# A nanobody against a DUF4926 domain-containing protein

The target is a DUF4926 domain-containing protein from Eubacteriales.

Target sequence: MYYKQVMLYAVRTPCGEDVIEGEFVGVRTKSGNEYYGILYDVGSEELKVVVVTDSDKEVSIKYSDIESLSPESKDF

Starting nanobody, numbered sequentially along the chain: QVQLAESGGGLVQPGGSLRLSCSASGGSSVPLIMGWYRQAPGKQRELVASIRTNSPGITNYADSVKGRFTISRDNVEKRVYLEMNNLKPEDTAVYYCNADTIRREYWGQGTQVTVSS

Predicted starting complex, target first:
């Protein structure tokens, strides 16, 4: 057992909630798509989610296309 | 479930160099951080070096290895390397690859590095 320093980026939602890289998330887009997976990469204009059903599939989603982003439980 | 395999350990003289390699395979998890830890007999496992697998590729080094060790990853994002230069007897340890998805950590079986004249 040990303490471990980690460096993670977060995205701040319009509601003021911070969602951190590595968290399981749900993303609903303004174009009508829904994605459930791991928040992999928080960029300046977009984020990347690794989709639950295919761990090798990354989806890039521009912040301007996000209707909602929320932390999710992996245990469905 | 991620499986890690280390290679590149061995016996080397003080001042020598070694390159450790770690490959990740299997599993649906995506490591956010990969790195190397080491453990000498009777001591706690300690960080040697870590690197973010996504952008930016931020590295972190233990003070005792700064300037001598370099961590890097290849473009496939599932393999990391540790270049160890100017090795000292105090670097003798079992070196473990670590992959961290933040939700879970995965460890390799370890590779022995021995620095002795």

Every structure and outcome here is a computed prediction, and none rests on a binding measurement.

## The CDR loops

The first variant, M34E/I102R, ranks lower than the starting nanobody. The swaps put charges in place of hydrophobic side chains in CDR1 and CDR3. Neither sequence settles into a reliable position on the target, so there are no contacts to explain the difference, and the starting nanobody remains the parent sequence.

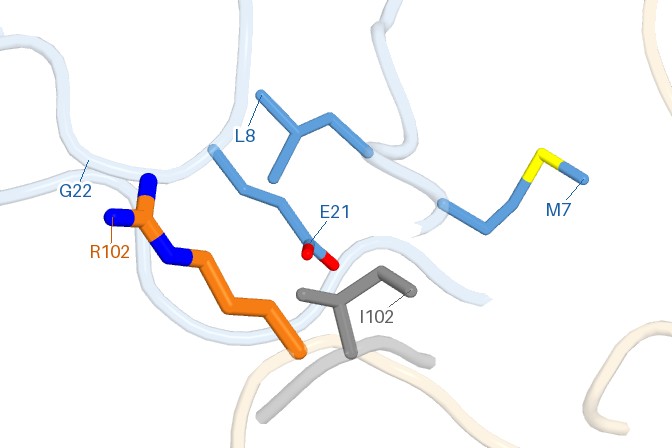
I102R near the target's Met7, Leu8, Glu21 and Gly22, with the old binder laid onto the new pose, the old side chain gray, the new one orange and target residues blue. Dashes in these pictures mark polar contacts in a single prediction; the text follows the consensus of the predictions, so the two can differ.

S28N/L32I/P56K outperforms the parent sequence in silico and takes its place. We now have a defined complex to read. In CDR1, Asn28 only grazes the target's Ile38 and Ser55, while Ile32 rests against its Tyr40. In CDR2, Lys56 lies along the target's Tyr9, forms a salt bridge with Asp41 and hydrogen bonds to the backbone of Val42. A lysine offers a hydrocarbon stem and a charged tip, which suits this aromatic and acidic patch, but the gain belongs to the three swaps together.

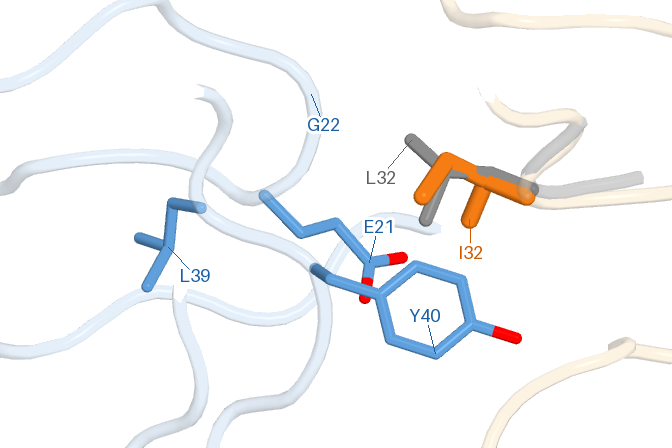
L32I with the target's Glu21, Gly22, Leu39 and Tyr40.

E105V, in CDR3, is expected to reduce affinity. The binder's Glu105 hydrogen bonds to the target's Tyr2 and pairs with its Lys4. Valine can do neither, and the variant has no dependable docking position. The carboxylate probably helps hold CDR3 against the target's N-terminal segment, and it stays.

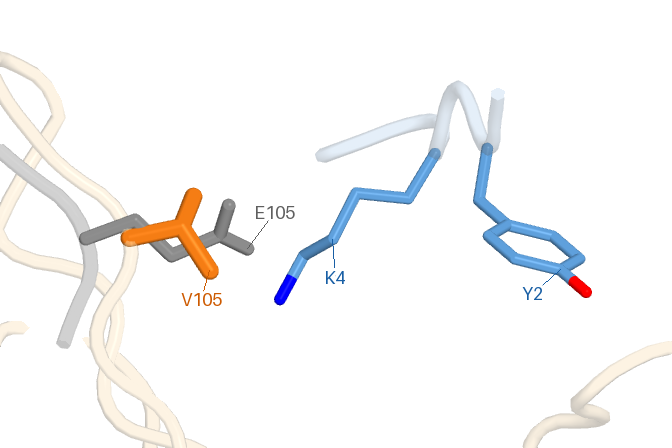
E105V beside the target's Tyr2 and Lys4.

## CDR2 at the target's Tyr40 and Asp41

With P31F/T53Y/S55Y, the design ranks much lower. In the parent sequence, Pro31 of CDR1 just brushes the target's Tyr40. The CDR2 residues are more closely engaged: Thr53 hydrogen bonds to Tyr40 and Ser55 to Asp41, each through both backbone and side chain. The variant loses its defined placement. Aromatic rings may be too bulky where the chains approach this closely, though no single swap can be blamed.

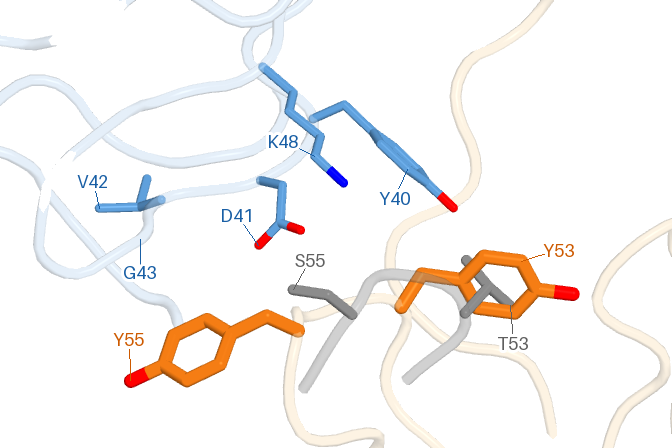
S55Y and T53Y laid onto the earlier design's pose, near the target's Tyr40, Asp41 and Val42.

N54L is predicted to diminish binding sharply. The binder's Asn54 sits against the target's Tyr40 and Asp41, making a backbone hydrogen bond to Tyr40 and also reaching that residue's backbone with its side chain. Leucine is similar in size but nonpolar, and with it no convincing complex forms. This suggests that the site needs a polar group, or the loop shape that asparagine supports.

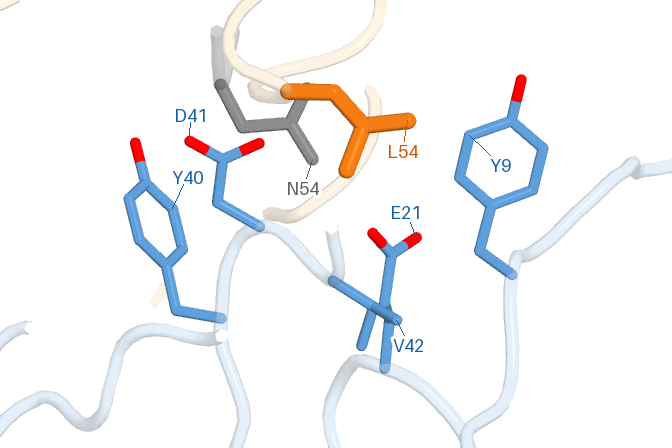
N54L among the target's Tyr9, Glu21, Tyr40, Asp41 and Val42.

At the same position, N54D ranks far higher and becomes the parent sequence. Asp54 keeps the backbone hydrogen bond and the packing against the target's Tyr40 and Asp41. However, it gives up the side-chain hydrogen bond and brings a negative charge close to the target's Glu21 and Asp41, so its own contacts do not explain the gain.

The rest of the interface shifts too. The binder's Ile102 now leans on the target's Glu21 and its Arg103 pairs with Glu23, while its Arg52 loses a hydrogen bond to the backbone of Met7. Perhaps aspartate favors a CDR2 conformation that seats the whole nanobody better.

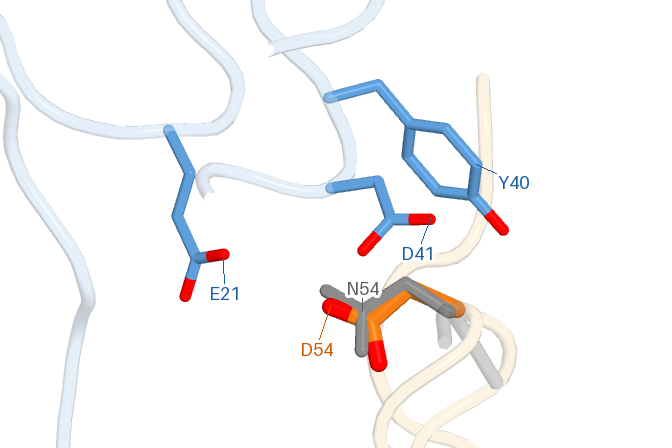
N54D with the target's Glu21, Tyr40 and Asp41.

## CDR3 at the target's Lys4

N98D/D100K underperforms badly in silico. Both of these CDR3 positions face the target's Lys4, Asn98 through a hydrogen bond and Asp100 through a salt bridge. The variant cannot be placed with confidence. Putting a lysine opposite a lysine is a plausible cause, and the new acid at 98 does not rescue the design, but the swaps are not tested separately.

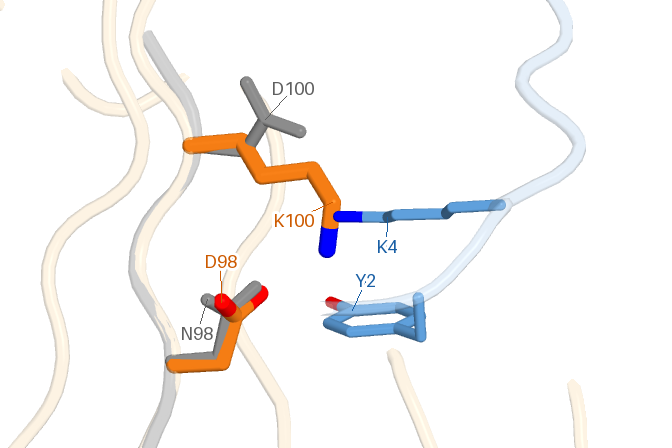
D100K and N98D laid onto the earlier design's pose, beside the target's Tyr2 and Lys4.

P31L/E105D is expected to enhance affinity, and both swaps are carried forward. Leu31, like the proline before it, makes only glancing contact with the target's Tyr40. The shorter Asp105 keeps the salt bridge to the target's Lys4 but gives up the glutamate's packing against it and the hydrogen bond to Tyr2. The binder's framework residue Arg45 now packs against Tyr2 and hydrogen bonds to it, while its Arg103 lets go of the target's Glu23.

We cannot divide the credit between the swaps. Read alongside E105V, the result suggests that position 105 needs a carboxylate and can accommodate either length.

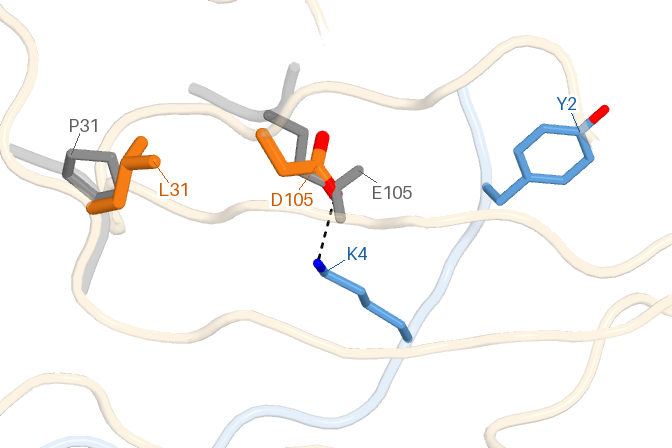
E105D and P31L, with the target's Tyr2 and Lys4 drawn.

The variant D100E ranks far below the parent sequence. The binder's Asp100 forms a salt bridge with the target's Lys4, and although glutamate carries the same charge, the complex is no longer well defined. Charge alone is therefore not enough here. The added methylene may misplace the carboxylate or disturb the shape of CDR3.

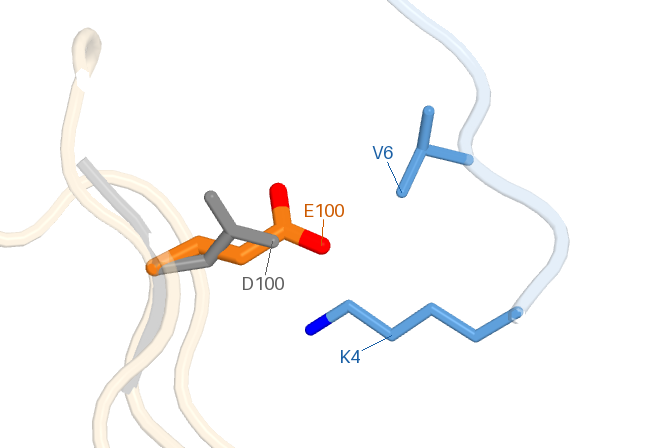
D100E laid onto the earlier design's pose, near the target's Lys4 and Val6.

## CDR2 and CDR3 around the target's Tyr9 and Glu21

N28I/K56R is predicted to diminish binding considerably. In CDR1, the light touch of Asn28 on the target's Ser55 gives way to an isoleucine with no consistent partner. In CDR2, Arg56 preserves the packing on the target's Tyr9 and the hydrogen bond to the Val42 backbone, and adds a hydrogen bond to Tyr9, but it lacks the lysine's salt bridge to Asp41.

Elsewhere, the binder's Arg52 regains the target's Met7 backbone and its Trp107 comes off Tyr2. The lost salt bridge could account for the drop, although a contribution from Ile28 cannot be excluded.

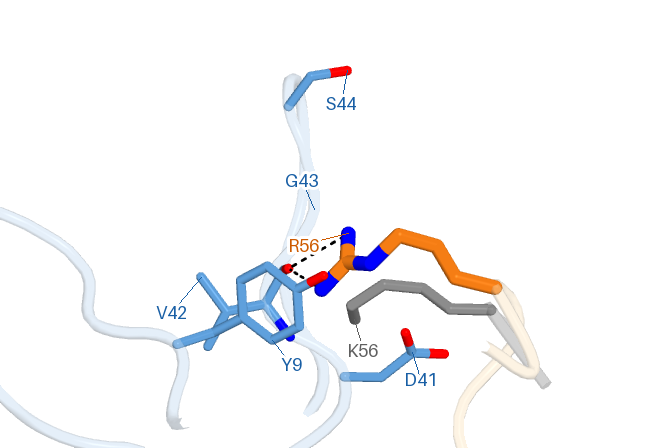
K56R with the target's Tyr9, Asp41 and Val42.

N28I/R52N/I102L also ranks much lower. In the parent sequence, Asn28 is peripheral, whereas Arg52 lies against the target's Tyr9 and pairs with Glu21, and Ile102 covers the target's Leu8, Glu21 and Gly22. The variant finds no reliable binding mode. Asparagine has neither the reach nor the charge of arginine, which makes position 52 a reasonable suspect among the three.

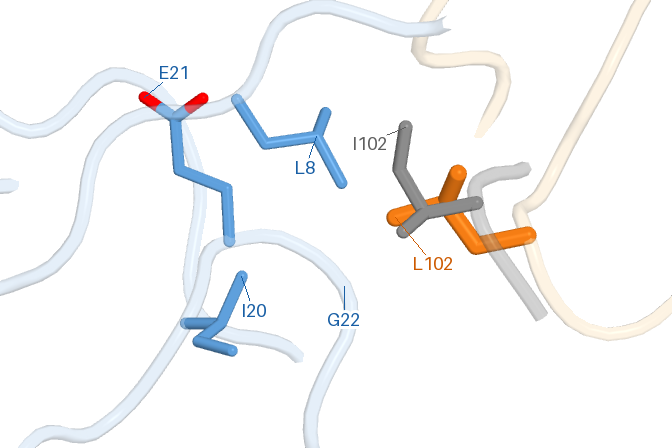
I102L near the target's Leu8, Ile20, Glu21 and Gly22.

For R52K/I102H, the prediction is a large reduction in affinity. Lys52 reproduces the arginine's packing on the target's Tyr9 and its salt bridge to Glu21. His102 stays on the target's Leu8 and Gly22, leaves Glu21 and reaches Ile20 and Glu23. The binder's Ile33 picks up the target's Leu8, and its Trp107 loses Tyr2. These modest changes do not readily explain so large a drop, and either swap could be responsible.

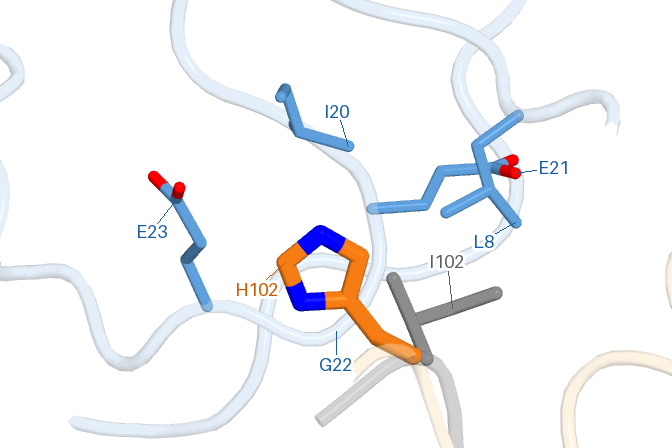
I102H with the target's Leu8, Ile20, Glu21, Gly22 and Glu23.

The CDR2 variant T53Y/I58F underperforms in silico by a wide margin. It replaces Thr53, which hydrogen bonds to the target's Tyr40, and Ile58, which only skims the target's Tyr9. No trustworthy complex results. Both variants carrying Tyr53 behave this way, which fits a need for a small residue there, though each contains other swaps.

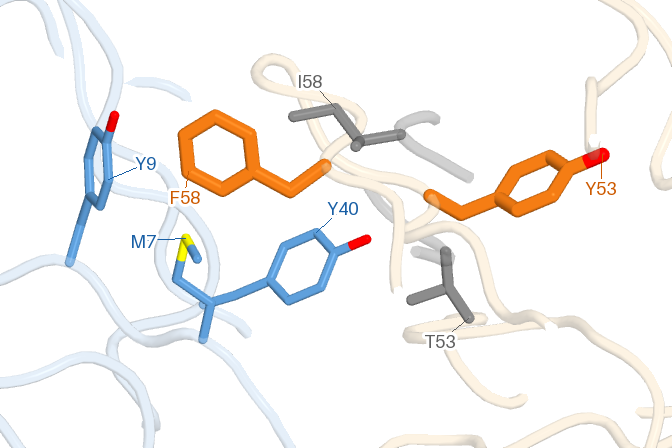
I58F and T53Y near the target's Met7, Tyr9 and Tyr40.

R52L/D100E/I102L is expected to reduce affinity greatly. Leucine at 52 cannot pair with the target's Glu21, Glu100 alters a partner of the target's Lys4, and Leu102 reshapes the side chain lying over the target's Leu8, Glu21 and Gly22. The docking again becomes uncertain. D100E has that effect by itself, so we learn little about the leucines.

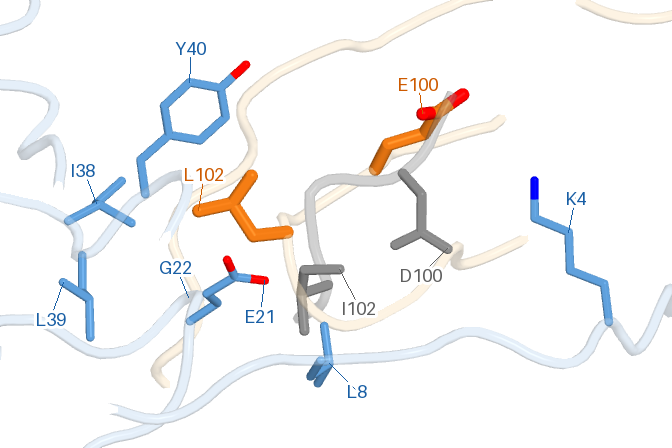
I102L and D100E, with the target's Lys4, Leu8, Glu21, Gly22 and Tyr40 among the residues drawn.

D54K/S55K ranks far lower than the parent sequence. On charge alone it looks attractive, since the binder's Asp54 sits near the target's Glu21 and Asp41, and its Ser55 hydrogen bonds to Asp41. Yet with lysines here the nanobody has no settled position. Taken with the other swaps at 54 and 55, this suggests that short polar side chains and a close backbone fit matter more than complementary charge.

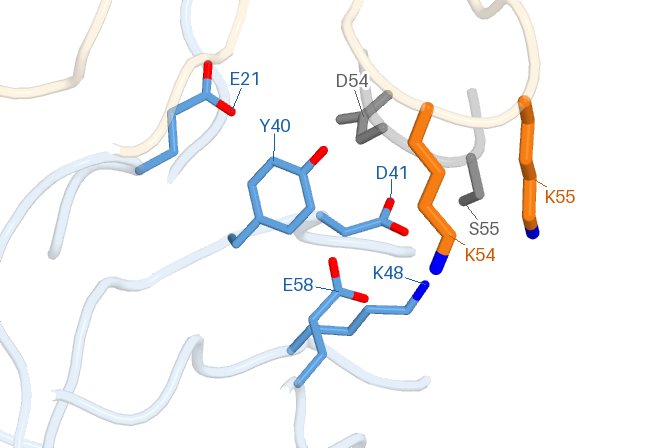
D54K and S55K laid onto the earlier design's pose, near the target's Glu21, Tyr40 and Asp41.

I102Y is predicted to boost binding and is kept. Where isoleucine touches the target's Leu8, Glu21 and Gly22, tyrosine lies across Ile20, Gly22 and Glu23. A glycine in a strand leaves a flat, open surface that can suit an aromatic ring. Histidine reaches the same residues in a much lower-ranked variant, so either the larger ring matters or the accompanying R52K is responsible there.

The neighbors adjust as well. The binder's Ile32 trades the target's Tyr40 for Leu8, its Arg52 recovers the hydrogen bond to the Met7 backbone, and its Asp100 packs against Val6. These changes may share in the gain.

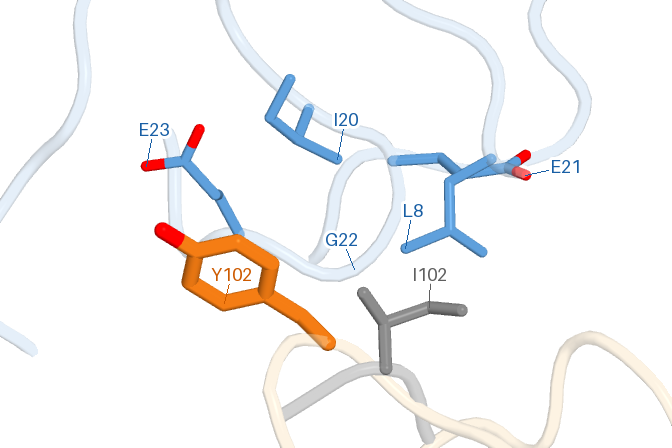
I102Y with the target's Leu8, Ile20, Glu21, Gly22 and Glu23.

## The interface as a whole

The best design overall carries S28N/P31L/L32I/N54D/P56K/I102Y/E105D. It ranks far higher than the starting nanobody, and its interface is predicted with confidence.

Final sequence: QVQLAESGGGLVQPGGSLRLSCSASGGNSVLIIMGWYRQAPGKQRELVASIRTDSKGITNYADSVKGRFTISRDNVEKRVYLEMNNLKPEDTAVYYCNADTYRRDYWGQGTQVTVSS

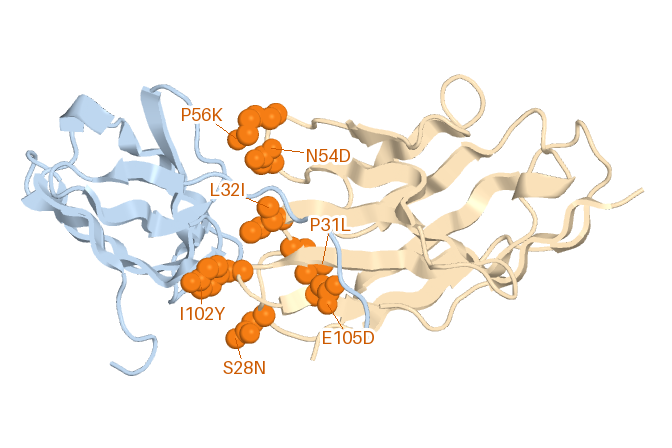
The whole final complex, with the target pale blue, the binder pale orange and the side chains that differ from the start as orange spheres.

The predictions favor a binder whose CDR2 fits closely against the target's Tyr40 and Asp41, using the short polar side chains of Thr53, Asp54 and Ser55 together with their backbone. At 54, aspartate is preferred despite the nearby acids. Long basic residues flank this stretch, with Arg52 reaching the target's Glu21 and Lys56 its Asp41, and both lean on its Tyr9.

The target's Lys4 calls for polar and acidic partners in CDR3: Asn98, aspartate specifically at 100, and an acid at 105, where the best design has aspartate. The binder's framework adds Tyr37 against Lys4 and Arg45 against the target's Tyr2. Further packing comes from the binder's Val30 on the target's Ile38, Tyr40 and Val50, from Ile32 on Leu8 and Glu21, and from the Tyr102 ring over the strand at Gly22.

The predictions argue against leucine at 54, glutamate at 100 and valine at 105, each tested alone. Less directly, they disfavor bulky or long side chains at 53 to 55, a positive charge facing the target's Lys4, and replacing Arg52 or Lys56, even with the other basic residue.